# Substitutions in a nanobody designed against MsrA

The starting design was a 126-residue nanobody (VHH) that had no confidently predicted position on its target, the peptide methionine sulfoxide reductase MsrA. All structures and effects on binding described here came from computational prediction, not from experiment.

Target sequence: MKATFGAGCFWHVEDLLSKTKGVKSTQVGYIGGNLPNPTYEEVCTDRTGHAEAVEVEYDPNEISYEELLDVFWNNHNPTTLNRQGPDVGIQYRSAIFYHDEKQKEVAEKSKTQLDSSGKFNDPIVTEITPAPTFYKAEEYHQKYFKKNGF

Starting nanobody: EVQLVESGGGLVQPGGSLRLSCAASGRTFNFKVMAWYRQAPGKGRELVAAIVTYYRAFYADSVKGRFTISRDNAKNTLYLQMNSLRPEDTAVYYCAAIRIPMGDLGVRDPEAYDYWGQGTLVTVSS

Structure prediction before any mutation:
Amino acid sequence: MKATFGAGCFWHVEDLLSKTKGVKSTQVGYIGGNLPNPTYEEVCTDRTGHAEAVEVEYDPNEISYEELLDVFWNNHNPTTLNRQGPDVGIQYRSAIFYHDEKQKEVAEKSKTQLDSSGKFNDPIVTEITPAPTFYKAEEYHQKYFKKNGF
Amino acid sequence: EVQLVESGGGLVQPGGSLRLSCAASGRTFNFKVMAWYRQAPGKGRELVAAIVTYYRAFYADSVKGRFTISRDNAKNTLYLQMNSLRPEDTAVYYCAAIRIPMGDLGVRDPEAYDYWGQGTLVTVSS
């Protein structure tokens, strides 16, 4: 099954998700903007509307979508609009790109529950939208941490 | 365009400490990778330490436990704290950054770096 998340720099997010039990493969890319087949340089203008994102293939018998969302929520700051730490821009936004109605329902419920839980001092700003076309990023971005021995 | 300017080099005795700074000037961007390289006389440039985003630091084996890389993103400044200095640490130290990664080049490949400072000399001698 597929799941697609934006949570800041996709090098970090891919490293996290690729080490998560039940995740079978990962790809980093660009999604949610208006420019087809963008380059990294074009996305870095922050004019394309694309997020940096990781798309995973997961085994639902080993990990649920709810468990993937727990990994997502616990490993970035979802309260900073169009930013993740020092990385400022639409390209670094917190986002869930859902692939079906079940994922939408689960994601929206988890956001609402987390928002009301008091875990964060500010409201959760994570975008939850249907997954449009995912544009695989250049090969030098794929598995960047692993390739560099991190 | 962005310029990287190193400071804090000098002459120090073995066992001493220095703190190098690298200020970025001009238009400011969040570099995903910044690094310190060094070049001893008659040798090629070698990686000393790299910081990848704000997430991870990488150190050459020869400096682990003695050197600490850090960055202050609000000031666009990279630091290298050098402790327990040795004569073999004598080199010109360069600040470097990658704006846009190209090909399969990694943090240990000097050709991966788009921006370089002019260097600051560190001499460790009694």
């Amino acid at each position: 099954m597929k799941a697609t998340f934006g949570a800041g720099c996709f090098w970090h997010v891919e490293d996290l998700l690729s080490k998560t039990k039940g995740v079978k493969s990962t790809q980093v890319g660009y999604i949610g903007g208006n420019l087809p087949n963008p380059t990294y340089e074009e996305v870095c203008t922050d004019r394309t509307g694309h997020a940096e994102a990781v798309e995973v293939e997961y085994d639902p018998n080993e990990i649920s979508y709810e468990e993937l969302l727990d990994v997502f929520w616990n490993n970035h700051n979802p309260t900073t609009l169009n930013r993740q730490g020092p990385d400022v821009g639409i390209q670094y936004r917190s986002a869930i790109f859902y692939h079906d109605e079940k994922q939408k329902e689960v994601a929206e419920k988890s956001k609402t529950q987390l928002d009301s839980s008091g875990k964060f001092n500010d409201p959760i700003v994570t975008e939850i939208t249907p997954a449009p076309t995912f544009y695989k990023a250049e090969e030098y971005h794929q598995k960047y941490f692993k390739k560099n021995g991190f | 365009e962005v310029q990287l300017v190193e400071s804090g080099g000098g002459l120090v005795q073995p066992g001493g400490s220095l703190r190098l700074s690298c200020a970025a000037s001009g238009r400011t961007f969040n570099f995903k990778v910044m690094a310190w390289y060094r070049q001893a006389p008659g040798k090629g440039r070698e990686l000393v330490a790299a910081i990848v985003t704000y997430y991870r630091a990488f150190y050459a084996d020869s400096v682990k436990g003695r050197f600490t890389i850090s960055r202050d993103n609000a000031k666009n400044t990279l630091y290298l704290q050098m402790n327990s200095l040795r004569p073999e640490d004598t080199a010109v130290y360069y600040c470097a950054a990658i704006r846009i990664p190209m090909g399969d080049l990694g943090v240990r490949d000097p050709e991966a770096y788009d921006y370089w400072g002019q260097g600051t000399l560190v001499t460790v001698s009694s």

Residues are numbered sequentially along each chain, not by an antibody scheme. Each variant was made from, and compared with, the best design so far.

## K32L/Y54L

Placing leucines in CDR1 and CDR2 with K32L/Y54L reduced predicted binding. Neither the variant nor the starting design could be placed reliably, so contacts offered no explanation.

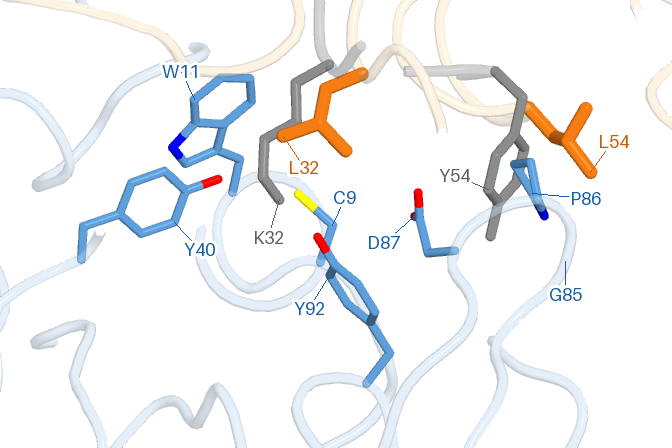
K32L/Y54L near target Cys9, Trp11 and Asp87, with old side chains in gray, new ones in orange and target residues in blue. Dashes in these pictures mark polar contacts in a single prediction; only those that persist from model to model count as bonds in the text.

## Y54W/Y55R

With Y54W/Y55R, predicted binding was essentially unchanged. Exchanging two CDR2 tyrosines for a larger ring and a positive charge left the binding mode uncertain, and the starting design was retained.

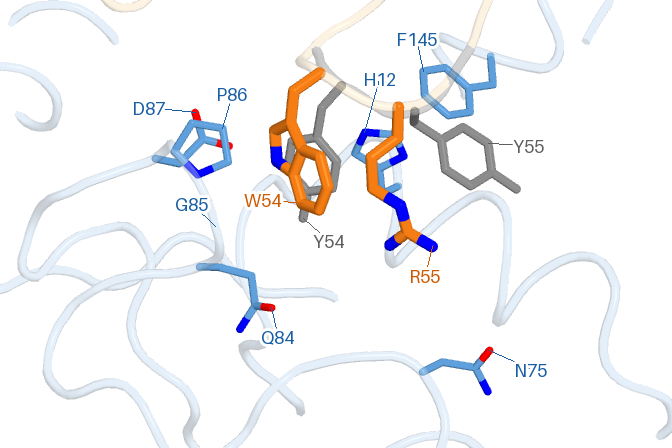
Y54W/Y55R with target His12, Gln84, Asp87 and Phe145.

## K32W

K32W underperformed the starting design in silico. It replaced a flexible, charged CDR1 side chain with a bulky aromatic one, but without a dependable structure the cause remained unclear.

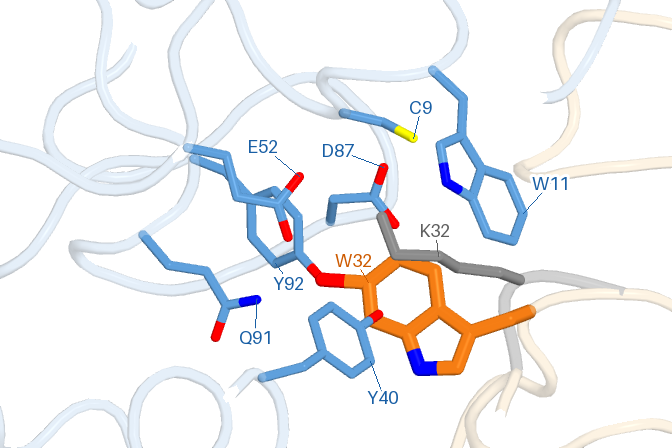
K32W with target Cys9, Trp11, Tyr40 and Asp87.

## F58M/G103D

F58M/G103D greatly improved predicted binding and became the best design so far. The nanobody now adopted a well-defined position, with Met58 of CDR2 against target Phe150 and Asp103 of CDR3 against target Tyr140. Flexible methionine may have fitted beside Phe150 more easily than a rigid ring, although this variant could not separate the two substitutions.

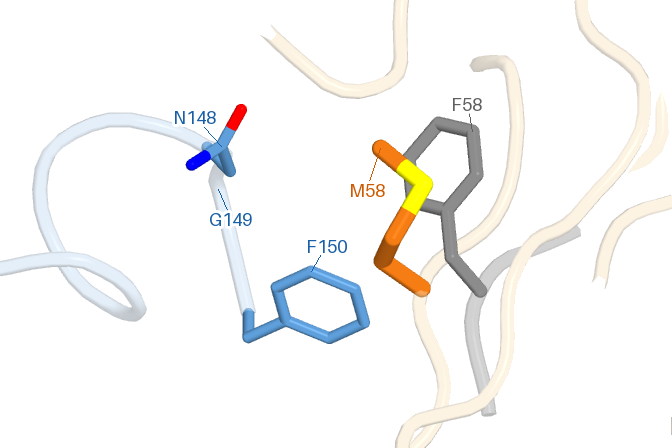
F58M with target Asn148, Gly149 and Phe150.

## R56Y/G106R

The pair R56Y/G106R was predicted to destabilize the complex severely. Binder Arg56 had formed a salt bridge with target Asp15 and lain against Phe145 and Phe150, despite the like charge of nearby Lys19, while binder Gly106 had only grazed target Asn148. The variant could no longer be placed reliably. Loss of the salt bridge, new bulk in CDR3, or both could have been responsible.

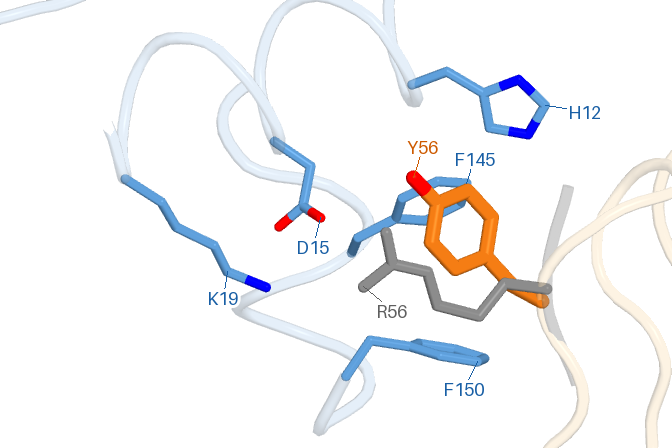
R56Y with target Asp15, Lys19, Phe145 and Phe150.

## M58Y

M58Y sharply reduced predicted binding. Methionine had rested on target Phe150, whereas tyrosine left the whole binding mode uncertain. The earlier designs with Phe58 had shared that uncertainty, suggesting that this position accommodated aromatic rings poorly.

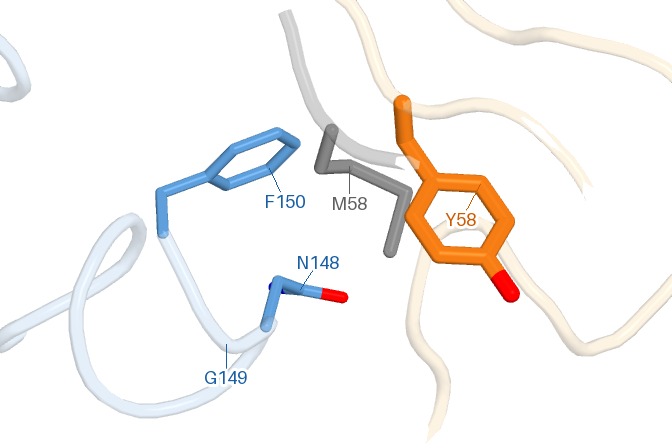
M58Y with target Asn148, Gly149 and Phe150.

## D103V/V107D

In silico, D103V/V107D underperformed the best design so far. Binder Val107 had contacted target Asn148 and Phe150, with a backbone hydrogen bond to Asn148, and binder Asp103 had met Tyr140. Neither replacement held a steady contact, and new packing of binder Ile100 on target Tyr40 and Met102 on Glu41 did not compensate. A carboxylate probably suited the Phe150 surface less well than valine, but its effect was not isolated.

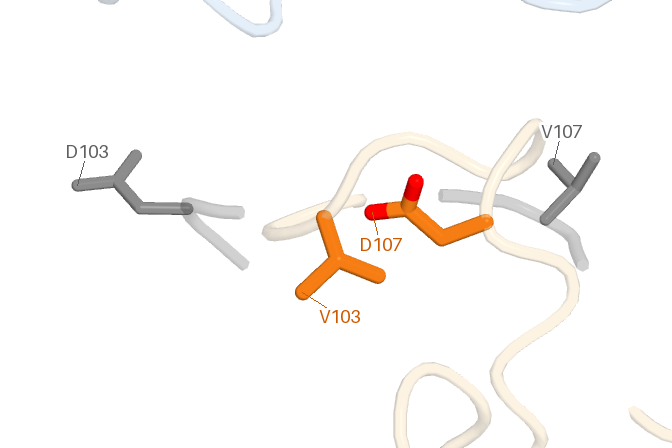
D103V/V107D, with the previous binder superimposed on the new pose and no target residue near enough to draw.

## V52N

V52N left predicted binding about the same and was not carried forward. Valine had touched target Trp11, Phe145 and Phe150, and asparagine kept only the two phenylalanines. Gains elsewhere, including binder Tyr54 against target Cys9 and His12, may have offset the lost packing.

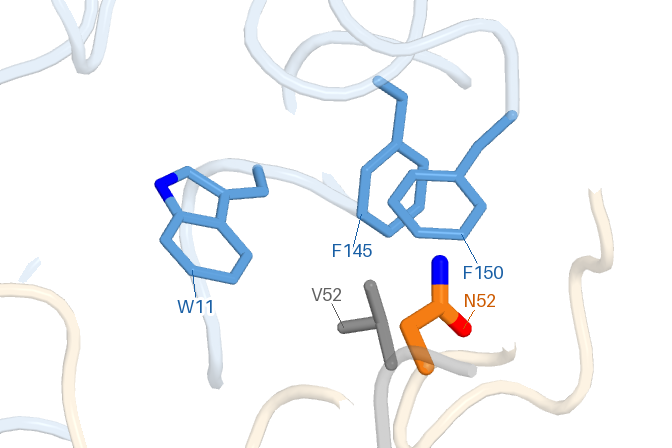
V52N with target Trp11, Phe145 and Phe150.

## D103S

D103S was predicted to stabilize the complex substantially, and Ser103 joined Met58 in the best design so far. Serine only brushed target Tyr140, where aspartate had packed, so direct contact did not explain the gain. A smaller, neutral residue may have let CDR3 settle differently: binder Ile100 now reached target Tyr40 and Cys44. Binder Tyr54 also shifted its contacts from target Gly85 and Pro86 to Cys9.

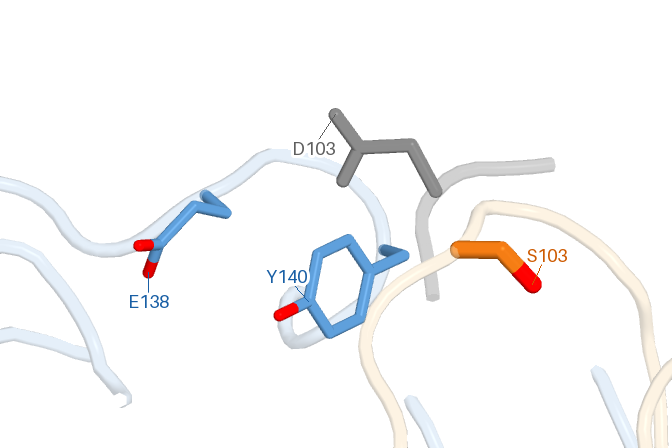
D103S with target Glu138 and Tyr140.

## M58L

Predicted binding was reduced by M58L. Methionine had spanned target Gly149 and Phe150, but the shorter, branched leucine reached only Phe150. The salt bridge from binder Lys32 to target Asp87 also disappeared. Hydrophobicity alone therefore seemed insufficient at position 58, where length and flexibility probably mattered too.

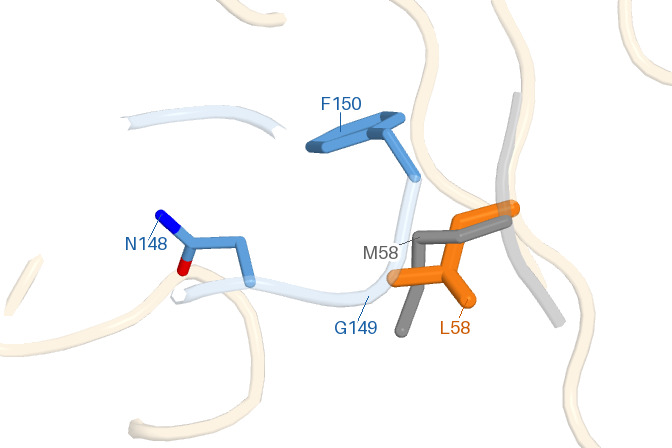
M58L with target Asn148, Gly149 and Phe150.

## K32N/Y54L

K32N/Y54L underperformed by a wide margin in silico. Binder Lys32 had lain against target Trp11 and paired with Asp87. Binder Tyr54 had contacted Cys9, His12, Gln84 and Asp87 and hydrogen-bonded to the Gln84 backbone. No reliable binding mode remained after the change, plausibly because asparagine lacks lysine's reach and charge while leucine lacks tyrosine's ring and hydroxyl. Their separate costs were unknown.

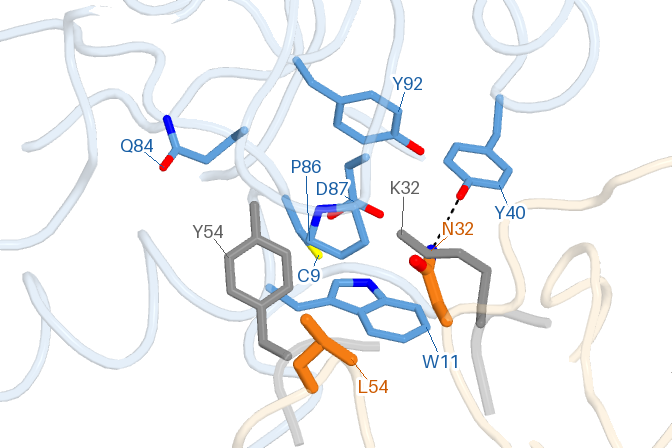
K32N/Y54L with target Cys9, Trp11, Gln84 and Asp87.

## P101Y

The CDR3 substitution P101Y greatly reduced predicted binding. Proline had packed against target Trp11 and made a backbone hydrogen bond to Tyr140. Tyrosine touched more of the target (Trp11, Tyr40, Tyr140 and His141), but that bond was lost, as was the salt bridge from binder Lys32 to Asp87. Proline's constraint on loop shape may have been worth more than the added surface.

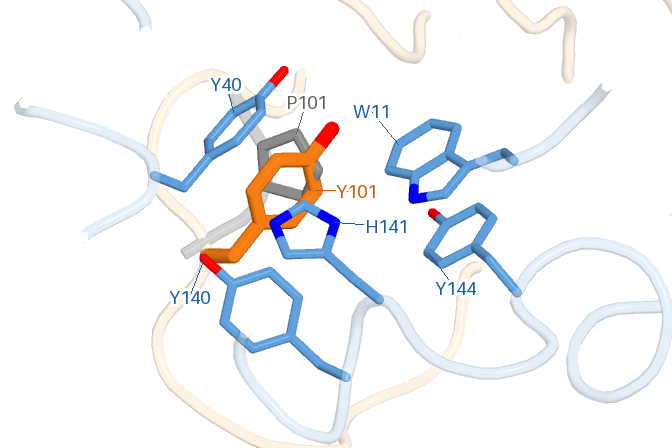
P101Y with target Trp11, Tyr40, Tyr140 and His141.

## M102R

M102R had no appreciable effect on predicted binding, and methionine was kept. Packing against target Glu41 gave way to a salt bridge with the same residue. Charged groups must shed water to pair, which may explain why the exchange was roughly even.

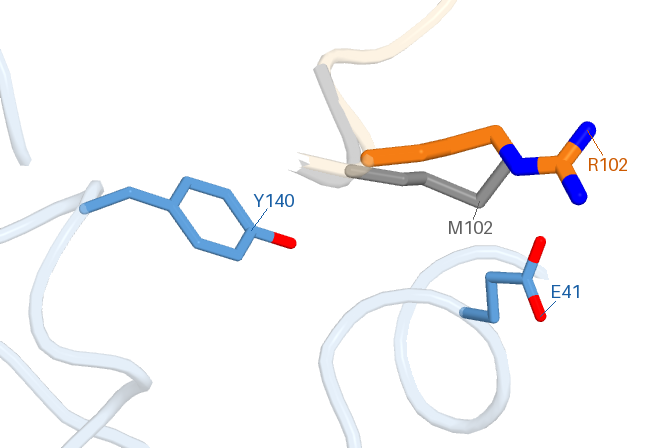
M102R with target Glu41 and Tyr140.

## S103G/D104N

Together, S103G/D104N were predicted to destabilize the complex. Both positions made only marginal contact with target Tyr140 before and after, so the effect was probably indirect, through loop flexibility or charge. Several contacts shifted: binder Thr53 and Tyr54 gained packing on target Pro86, while Tyr54 lost Cys9, Met58 lost Gly149 and Ile100 lost Cys44.

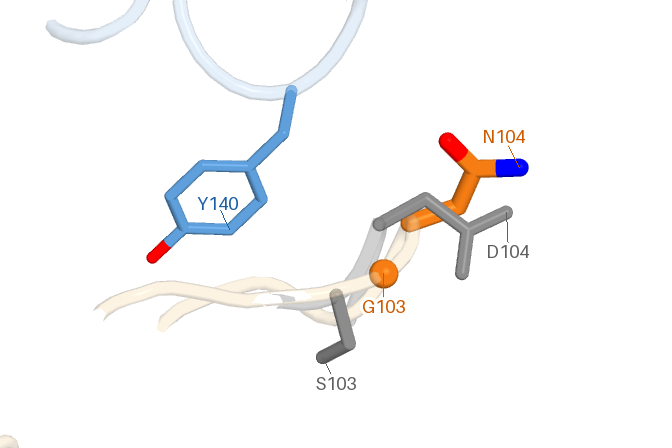
S103G/D104N with target Tyr140.

## T53V

T53V in CDR2 underperformed in silico. Threonine had lightly touched target Pro86 and Asp87, whereas the similarly sized valine packed against Cys9, Trp11 and Phe145. Replacing the hydroxyl with a methyl may have removed a useful polar partner for Asp87 and drawn the side chain into a less favorable position.

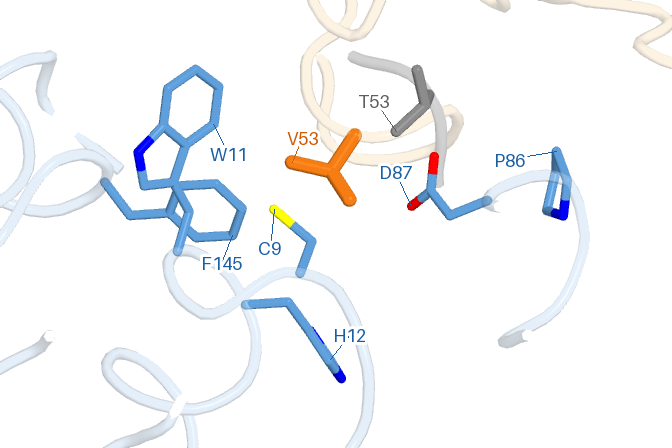
T53V with target Cys9, Trp11, Pro86, Asp87 and Phe145.

## T53I

With T53I, predicted binding was strongly reduced. Isoleucine met the same target residues as valine, plus His12. Meanwhile, binder Ala50 lost contact with target Phe150, Arg56 lost its hydrogen bond to the Phe150 backbone, and Tyr54 left target Cys9. The larger penalty suggested that extra bulk, on top of the missing hydroxyl, displaced neighboring parts of CDR2.

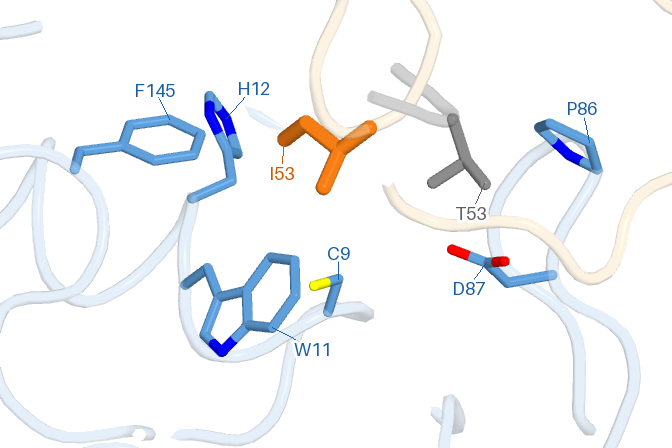
T53I with target Cys9, Trp11, His12 and Phe145.

## V33I

V33I outperformed the best design so far in silico and was carried forward. Both side chains lay against target Trp11 and Tyr144, and binder Ile100 lost its contact with Tyr40, so no new partner accounted for the gain. The additional carbon may simply have filled the space beside the two rings more closely.

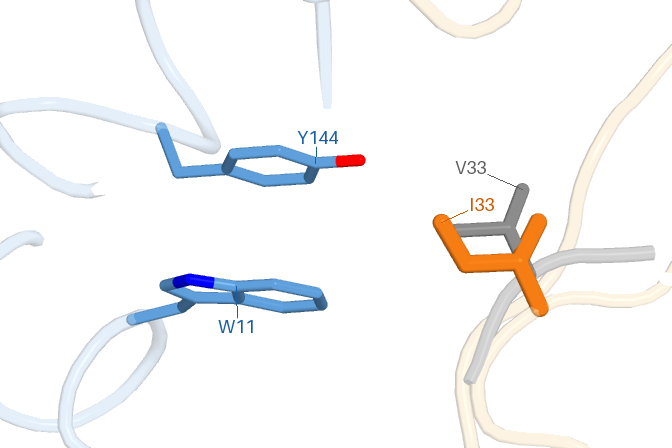
V33I with target Trp11 and Tyr144.

## A57V/D104Y

A57V/D104Y was predicted to destabilize the complex markedly. Binder positions 57 and 104 still only skimmed target Phe150 and Tyr140, respectively. Binder Met58 lost target Gly149, while Thr53 and Ile100 gained packing on target Pro86 and Tyr40. These modest shifts did not explain so large an effect.

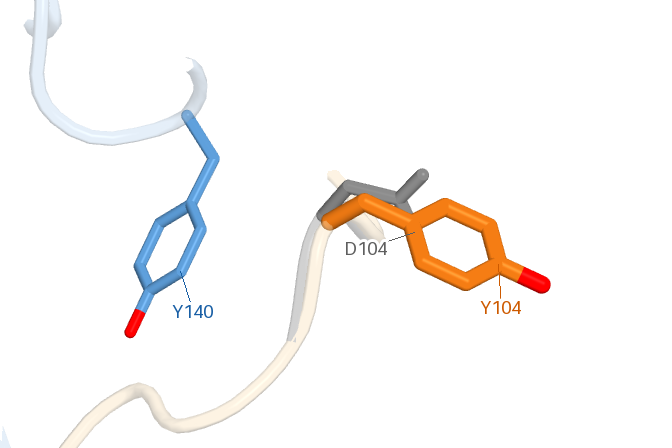
D104Y with target Tyr140.

## V33I/F58M/G103S

The best design overall was the V33I variant, which differed from the start by V33I/F58M/G103S. It far outperformed the starting nanobody in silico, and its interface was predicted with confidence.

Final nanobody: EVQLVESGGGLVQPGGSLRLSCAASGRTFNFKIMAWYRQAPGKGRELVAAIVTYYRAMYADSVKGRFTISRDNAKNTLYLQMNSLRPEDTAVYYCAAIRIPMSDLGVRDPEAYDYWGQGTLVTVSS

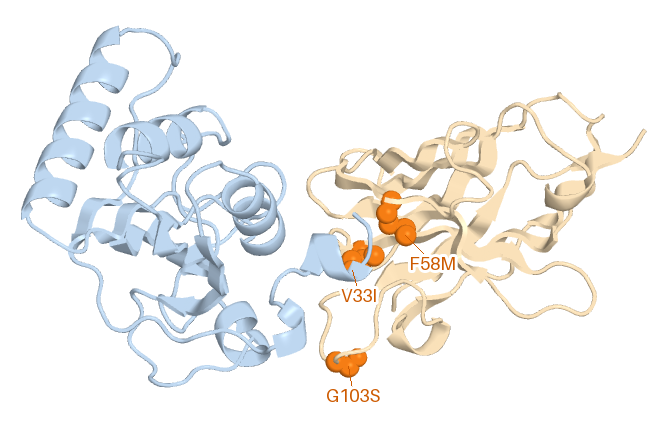
The final complex, with MsrA in pale blue, the nanobody in pale orange and the side chains that differ from the start as orange spheres.

## What the predictions favored against MsrA

The predictions favored close, largely aliphatic packing against the target's aromatic residues. Binder Ile33, Val52 and Pro101 gathered around target Trp11, while Ala50, Val52, Arg56, Met58 and Val107 covered Phe150. Single substitutions supported isoleucine over valine at 33, methionine over leucine or tyrosine at 58, proline over tyrosine at 101, and small, neutral serine over aspartate at 103.

Polar contacts framed this packing. In the final model, binder Thr53 hydrogen-bonded to target Asp87, Tyr54 bonded to the Gln84 backbone, Arg56 paired with Asp15, and Val107 and Arg108 both bonded to Asn148. The results favored keeping Lys32 and a small hydroxyl-bearing residue at 53. They also pointed to an aromatic residue at 54, arginine at 56 and a hydrophobic residue at 107, although these positions were changed only in pairs. Position 52 tolerated asparagine, and 102 tolerated arginine.

The clearest substitutions to avoid were aromatic rings at 32, 58 or 101 and branched hydrophobic side chains at 53. At 53 and 101, touching more of the target came with weaker predicted binding, which suggests that a new contact should be judged together with those it displaces.